# Designing a nanobody against Macrococcus EsaB

The surface this nanobody covers on EsaB, a type VII secretion protein from Macrococcus, comprises an exposed strand, the loop that follows it, a helix bearing both acidic and nonpolar side chains, and the nearby N-terminus.

Target sequence: MKNHIDITFQMINSKEKYDLSIPEFITFNELYLLVCDAYQIDVSLNYPIFKNLNKGIVMTPDDIVSEQVISNGDLLILL

Starting nanobody: QVQLVETGGGLVQAGGSLRLSCAASGNITDFYIMGWYRQAPGKQRELVAAIAIDGRIKYADSVQGRFTISRDNAKNAVYLQMNSLTPEDTAVYFCNAGRPRRKPGPLFEDYWGQGTQVTVSS

Predicted complex (target, then binder):
Amino acid sequence: MKNHIDITFQMINSKEKYDLSIPEFITFNELYLLVCDAYQIDVSLNYPIFKNLNKGIVMTPDDIVSEQVISNGDLLILL
Amino acid sequence: QVQLVETGGGLVQAGGSLRLSCAASGNITDFYIMGWYRQAPGKQRELVAAIAIDGRIKYADSVQGRFTISRDNAKNAVYLQMNSLTPEDTAVYFCNAGRPRRKPGPLFEDYWGQGTQVTVSS
Repeated sequence: MKNHIDITFQMINSKEKYDLSIPEFITFNELYLLVCDAYQIDVSLNYPIFKNLNKGIVMTPDDIVSEQVISNGDLLILL
Repeated sequence: QVQLVETGGGLVQAGGSLRLSCAASGNITDFYIMGWYRQAPGKQRELVAAIAIDGRIKYADSVQGRFTISRDNAKNAVYLQMNSLTPEDTAVYFCNAGRPRRKPGPLFEDYWGQGTQVTVSS
């Protein structure tokens, strides 16, 4: 089924990397909240900014995942 | 435990309309995203339309302006009004619904219906 994309997630101040299957029709703010809920991370950011390290692109909280340039296996860093 | 049941498929002449319905069985509620995908013979399954619980909607470019997605959260149902149908719309249409898993690993658990055939004759 092609309604999810596989990415690696990492917070900027952490060595931990998470392999995630994320739904395409969500915003990056929703992605942040889902990850925090799934991994028991306290929600501390009001405006989560992501960087796709493989593409050199910054994504804002209101951007929709399916509208961004993201390939399977890309590393997304939460700044 | 959750079943998605599609109705409303069938045969229609070009220019005609169909309305697809999909309802989730059981006491499971709060699907975050519901939507419709379609697959024509020999082609990959593609998004037709999706609707989030907050009302955000996305359409595939090929159906924009002709199809309308809606949802009834109380009934845990999603609908697709398909107008101005052409033979290129012929496909099996699948209902999809997803909700947060709230656990490490995949962020959503997704459910799929069995599919309903839509055939548009010229």

Every structure and binding effect described here is computed, with nothing measured. Numbering runs sequentially along each chain, without an antibody scheme. Each round edits the nanobody's best design so far, called the parent.

At the start, the binder's CDR3 lies across the target's strand (Leu20 to Pro23) and helix (Leu34 to Tyr39). CDR1 and CDR2 surround target Phe25 and Glu30, while the framework meets target Met1 and Asn3.

## Round 1: K103S, P106R

This pair outperforms the starting design in silico and becomes the parent. In CDR3, Arg106 rests against target Ser21, which proline only grazed, and binder Gly105 gains a backbone hydrogen bond to the same serine. Position 103 stays marginal, near target Ala38. Better pairing with the strand may explain the gain, although binder Leu107 loses contact with target Leu34.

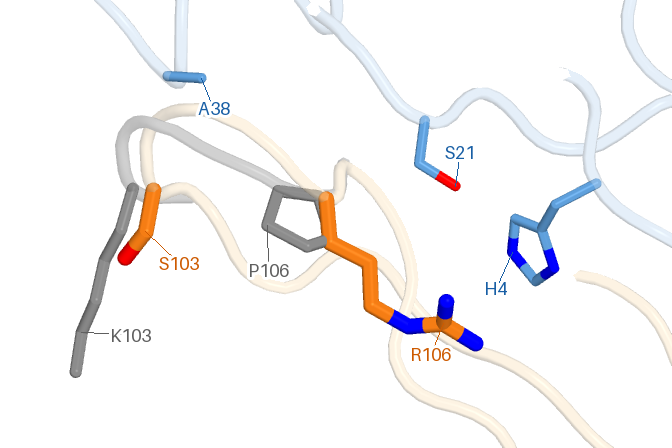
P106R and K103S near target His4, Ser21 and Ala38, with old side chains gray, new ones orange and target residues blue. Here and below, any dashes link polar atoms that lie close in one sampled model; only those that persist from model to model count as bonds in the text.

## Round 2: R106L, F108L

The variant underperforms badly in silico, and no reliable pose emerges. In the parent, Arg106 lies on target Ser21 and Phe108 spans target His4, Pro23 and Leu34. Either leucine could be responsible.

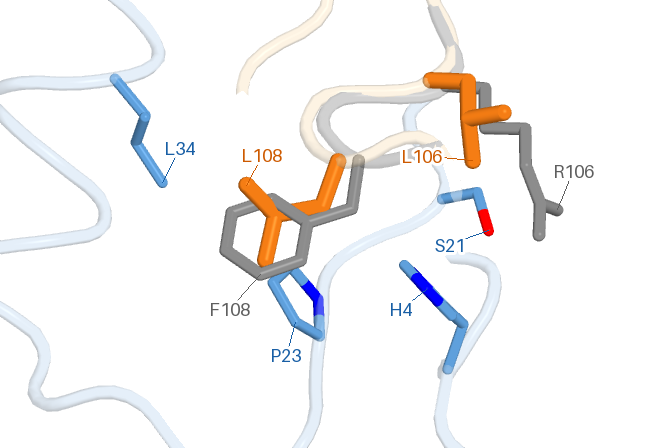
F108L and R106L with target His4, Ser21, Pro23 and Leu34.

## Round 3: Y32F, P104T, L107A, D110Y

Together these underperform by a wide margin in silico, leaving the binder's placement uncertain. Phe32 lacks the hydroxyl that bonded to target Glu30, and Ala107 offers little to cover target Leu20 and Ile22. Also replaced are the proline against target Ala38 and Tyr39 and the aspartate bonding to target Asn3 and His4.

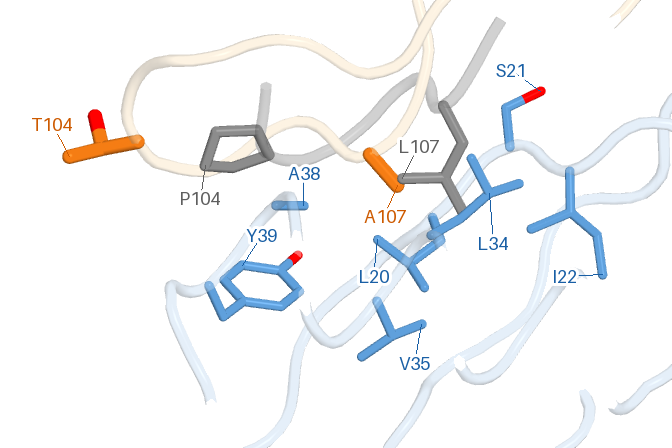
L107A and P104T beside target Leu20, Ile22, Ala38 and Tyr39.

## Round 4: A50P, S103Q

In silico, the result outperforms the parent, so both edits carry forward. Pro50 in CDR2 contacts target Phe25 as alanine did, and binder Arg56 now joins it there. Gln103 still only brushes target Ala38. Proline rings sit well against aromatic faces, so a snugger fit around Phe25 is plausible.

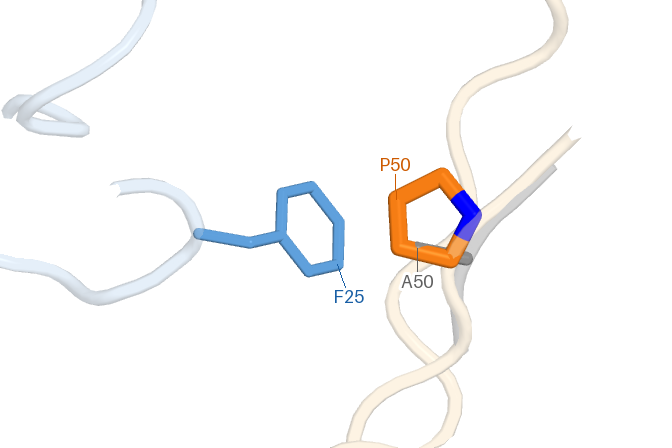
A50P next to target Phe25.

## Round 5: A52M, G105V

These edits underperform heavily in silico. Met52 keeps alanine's contact with target Phe25, and Val105 keeps glycine's backbone bonds to target Ser21 and Tyr39. However, binder Arg56 leaves Phe25, and binder Asn96 loses its bond to target Asn3. The added bulk may disturb the surrounding fit.

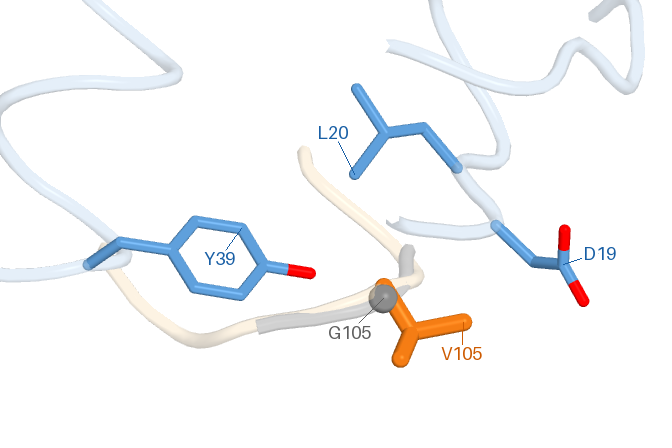
G105V among target Asp19, Leu20 and Tyr39.

## Round 6: P100Y, R106K

The design underperforms severely in silico and cannot be placed with confidence. A large aromatic replaces the compact proline on target Leu34, while lysine keeps the charge beside target Ser21 but lacks arginine's flat guanidinium group. Their effects cannot be separated.

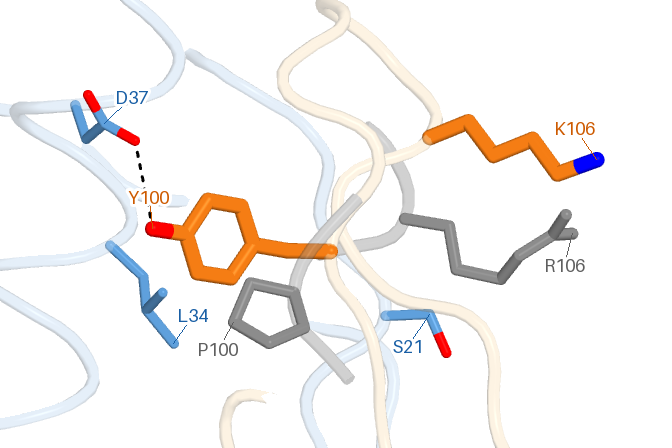
P100Y and R106K with target Ser21, Leu34 and Asp37.

## Round 7: I57W, G105W

Two tryptophans make the design underperform sharply in silico. Position 57 remains at the fringe of target Phe25. Trp105 holds the backbone bond to target Ser21 but loses the one to target Tyr39, suggesting that this stretch of CDR3 accommodates a side chain poorly.

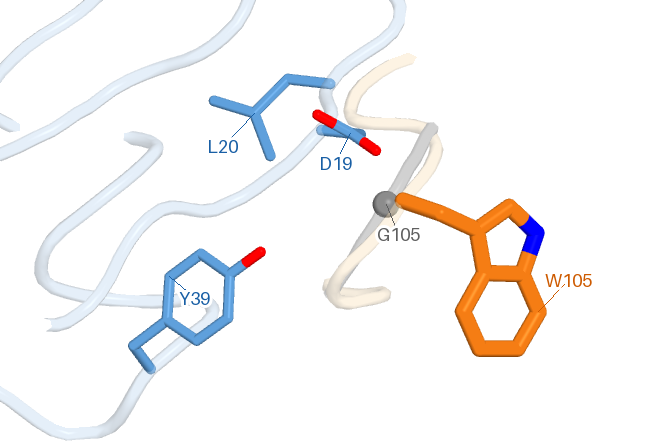
G105W beside target Asp19, Leu20 and Tyr39.

## Round 8: I33F, A52N, P104A, D110G

This combination greatly underperforms in silico, with no dependable pose. It alters Ile33 and Ala52, both against target Phe25, and removes the proline ring on target Tyr39 and the carboxylate bonding to target His4. No single culprit can be identified.

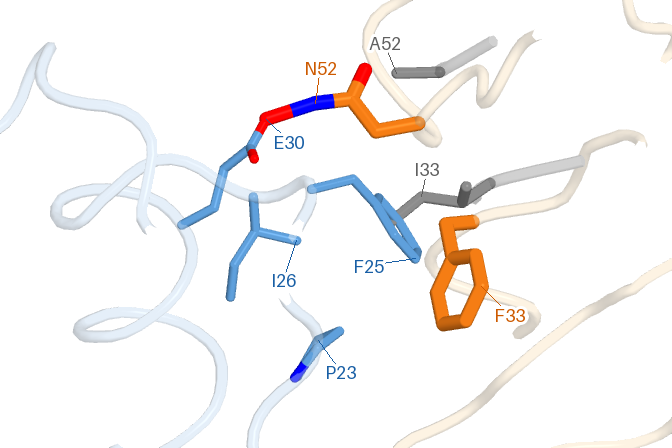
I33F and A52N near target Pro23, Phe25, Ile26 and Glu30.

## Round 9: P50I, I57F

Here the variant underperforms steeply in silico. Ile50 still contacts target Phe25, and Phe57 skims it as isoleucine did, so the contacts do not explain the drop.

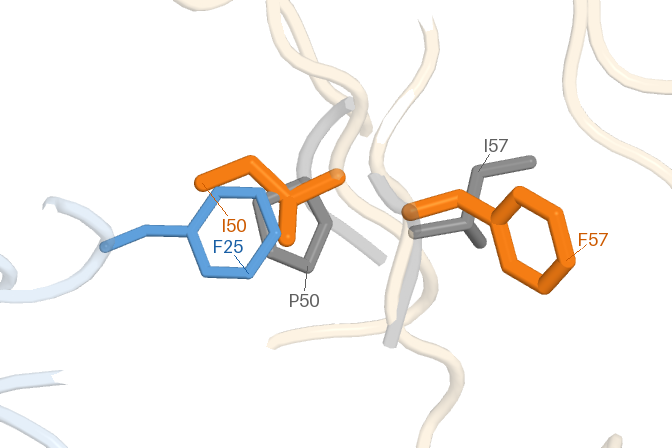
P50I and I57F around target Phe25.

## Round 10: R102H, G105N, L107F, F108W

The four CDR3 edits underperform substantially in silico. His102 hydrogen-bonds to target Asp37 but gives up arginine's salt bridge. Trp108 keeps phenylalanine's partners, and Phe107 reaches target Leu34, yet positions 105 and 107 both lose their backbone bonds to target Ser21. Extra nonpolar contact apparently cannot replace these polar anchors.

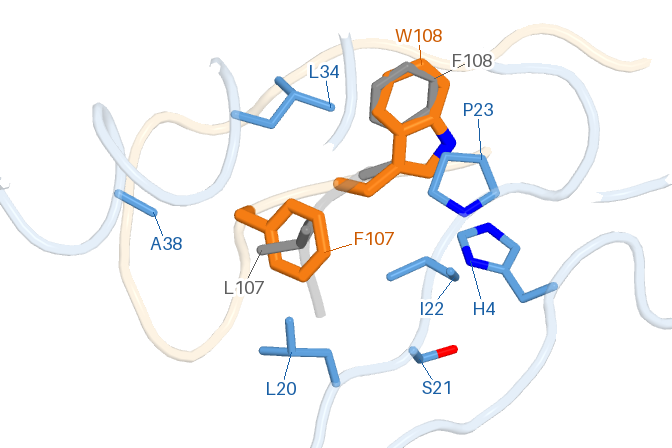
L107F and F108W with target His4, Leu20, Ser21, Ile22, Pro23 and Leu34.

## Round 11: G105Y, L107F

In silico, this pair underperforms by a long way. Tyr105 bonds to target Asp6 and lies along target Asp19 to Ser21, while Phe107 extends to target Leu31, Leu34 and Val35. But the backbone bonds from position 105 to target Tyr39 and from 107 to target Ser21 disappear. The rings may push the loop out of position.

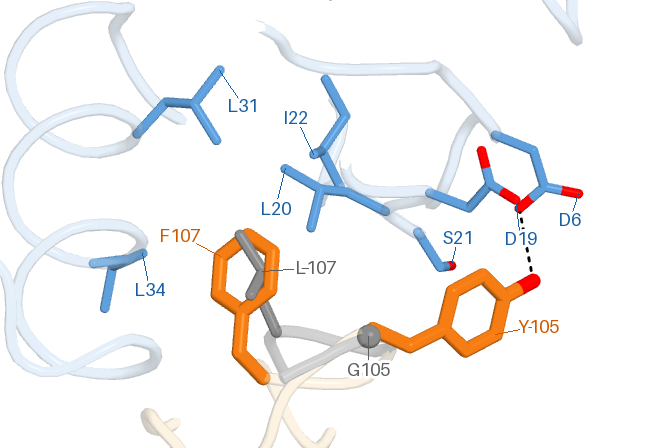
L107F and G105Y near target Asp6, Asp19, Leu20, Ser21, Leu31 and Leu34.

## Round 12: Y32F, L107G

The edited design underperforms drastically in silico, and its pose is unresolved. Phe32 cannot hydrogen-bond to target Glu30. Gly107 removes the side chain covering target Leu20 and Ile22, which probably leaves a gap and loosens the loop.

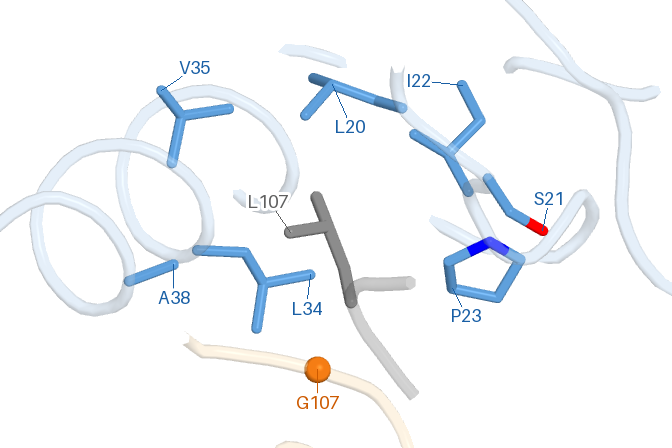
L107G laid onto the parent's pose, with target Leu20, Ser21, Ile22 and Leu34.

## Round 13: N96D, P104S

These two strongly underperform in silico. Asp96 retains the hydrogen bond to target Asn3 and Ser104 still touches target Tyr39, but binder Gly105 loses its backbone bond to that tyrosine. Proline may hold the backbone in shape for that bond, although the new charge at 96 could also matter.

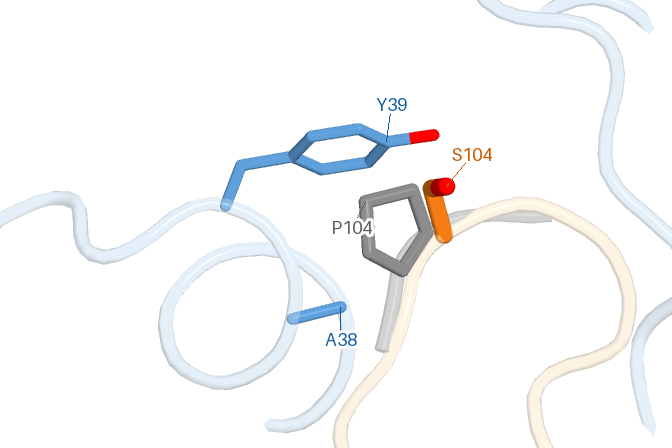
P104S beside target Ala38 and Tyr39.

## Round 14: P100V, R102K, F108L, D110G

Again the variant underperforms heavily in silico, without a trustworthy pose. The edits change Pro100 and Phe108, which both touch target Leu34, shorten the basic residue paired with target Asp37, and delete the side chain bonding to target His4. Any of them could contribute.

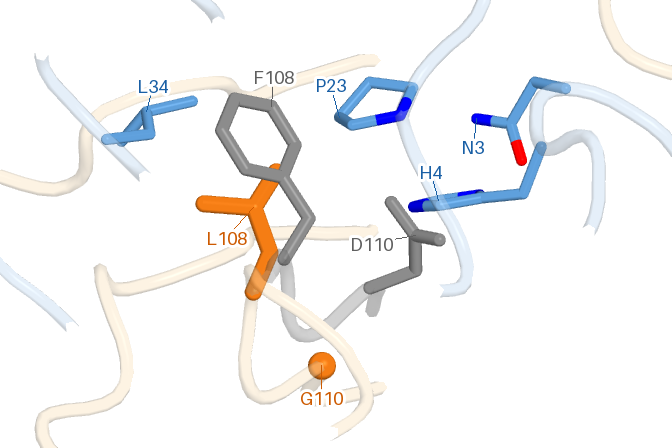
F108L and D110G with target Asn3, His4, Pro23 and Leu34.

## Round 15: P50I, I57L, K58L, G105S

This set underperforms severely in silico, and the model settles on no clear arrangement. Pro50 and Lys58 had lain against target Phe25, with Ile57 at its edge. Serine adds a side chain where glycine bridged target Ser21 and Tyr39.

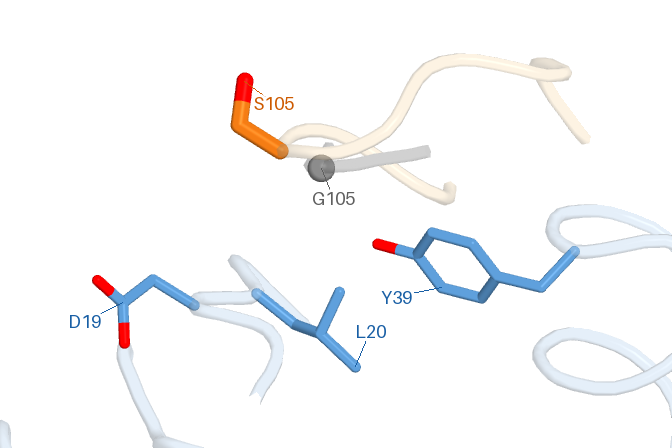
G105S near target Asp19, Leu20 and Tyr39.

## Round 16: D30S, Y32L, Q103S, F108V

The variant outperforms the parent in silico, and all four edits are kept. Leu32 gives up tyrosine's bond to target Glu30 and makes only glancing contacts. Val108 retains target Pro23 and Leu34 but releases target His4, which now hydrogen-bonds to binder Arg106. Binder Tyr37 gains a bond to target Asn3, and binder Arg56 reaches target Thr27.

Smaller side chains may let the binder seat better, though the earlier F108L variants suggest that shrinking alone is insufficient. Ser103 remains peripheral, and position 30 has no steady contact, but removing its negative charge might suit this acidic surface.

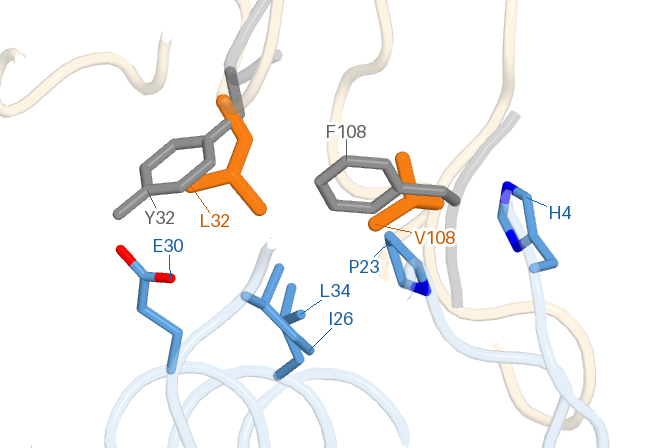
F108V and Y32L with target His4, Pro23, Ile26, Glu30 and Leu34.

## Round 17: P50F, L107F

Against the new parent, this pair underperforms greatly in silico and yields no convincing pose. Aromatics replace the proline on target Phe25 and the leucine among target Leu20, Ile22 and Leu34. Crowding at either site is plausible.

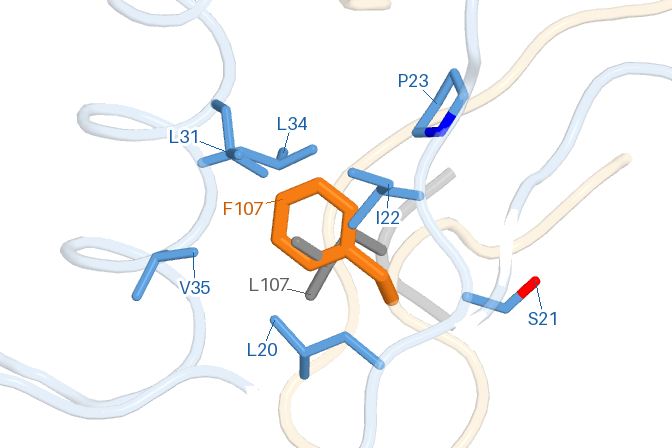
L107F among target Leu20, Ser21, Ile22, Leu31, Leu34 and Val35.

## Round 18: L32F, I33V, P50K, A52R

In silico, these edits underperform by a large margin. Arg52 forms a salt bridge with target Glu30 and bonds to the backbone of target Phe25, but binder Arg56 loses its hold on Phe25, perhaps displaced. Phe32 gains contact with target Leu34, Val33 loses target Pro23, and Lys50 stays against Phe25. An attractive new charge pair does not guarantee a better interface.

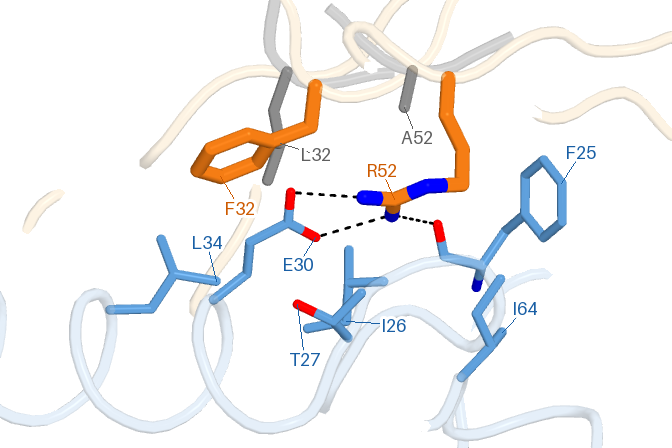
A52R and L32F near target Phe25, Ile26, Thr27, Glu30 and Leu34.

## The best design

The round 16 design is best overall. It carries D30S, Y32L, A50P, K103S, P106R and F108V, far outperforms the start in silico, and has a confidently predicted interface.

Final sequence: QVQLVETGGGLVQAGGSLRLSCAASGNITSFLIMGWYRQAPGKQRELVAPIAIDGRIKYADSVQGRFTISRDNAKNAVYLQMNSLTPEDTAVYFCNAGRPRRSPGRLVEDYWGQGTQVTVSS

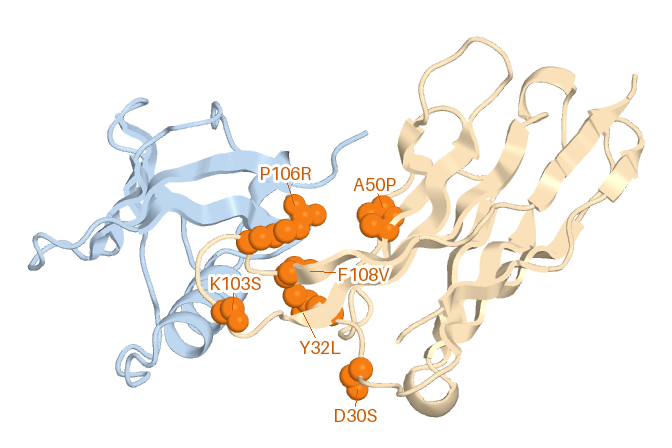
The final complex, with the target pale blue, the binder pale orange and side chains that differ from the start as orange spheres.

## What this target wants

Because edits always came in groups, these preferences are inferences. Above all, the predictions favor CDR3 backbone pairing with target Ser21. That means glycine at binder 105, preceded by Pro104 against target Tyr39, and leucine at 107 to cover target Leu20, Ile22 and Leu34. Every variant replacing one of these three underperforms. Binder Pro100 and Val108 complete the nonpolar cover over target Leu34.

Around target Phe25, the predictions favor the binder's compact Ile33, Pro50 and Ala52, flanked by Arg56 and Lys58. At the edges, they favor binder Arg56 paired with target Glu30, Arg102 with target Asp37, and Arg106, Asp110 and Tyr37 hydrogen-bonding around target Asn3 and His4. Binder positions 30, 32 and 103 make little direct contact.

The models argue against any side chain at 105, aromatic or tiny residues at 107, added bulk at 50 or 52, and extra contacts bought at the cost of backbone hydrogen bonds.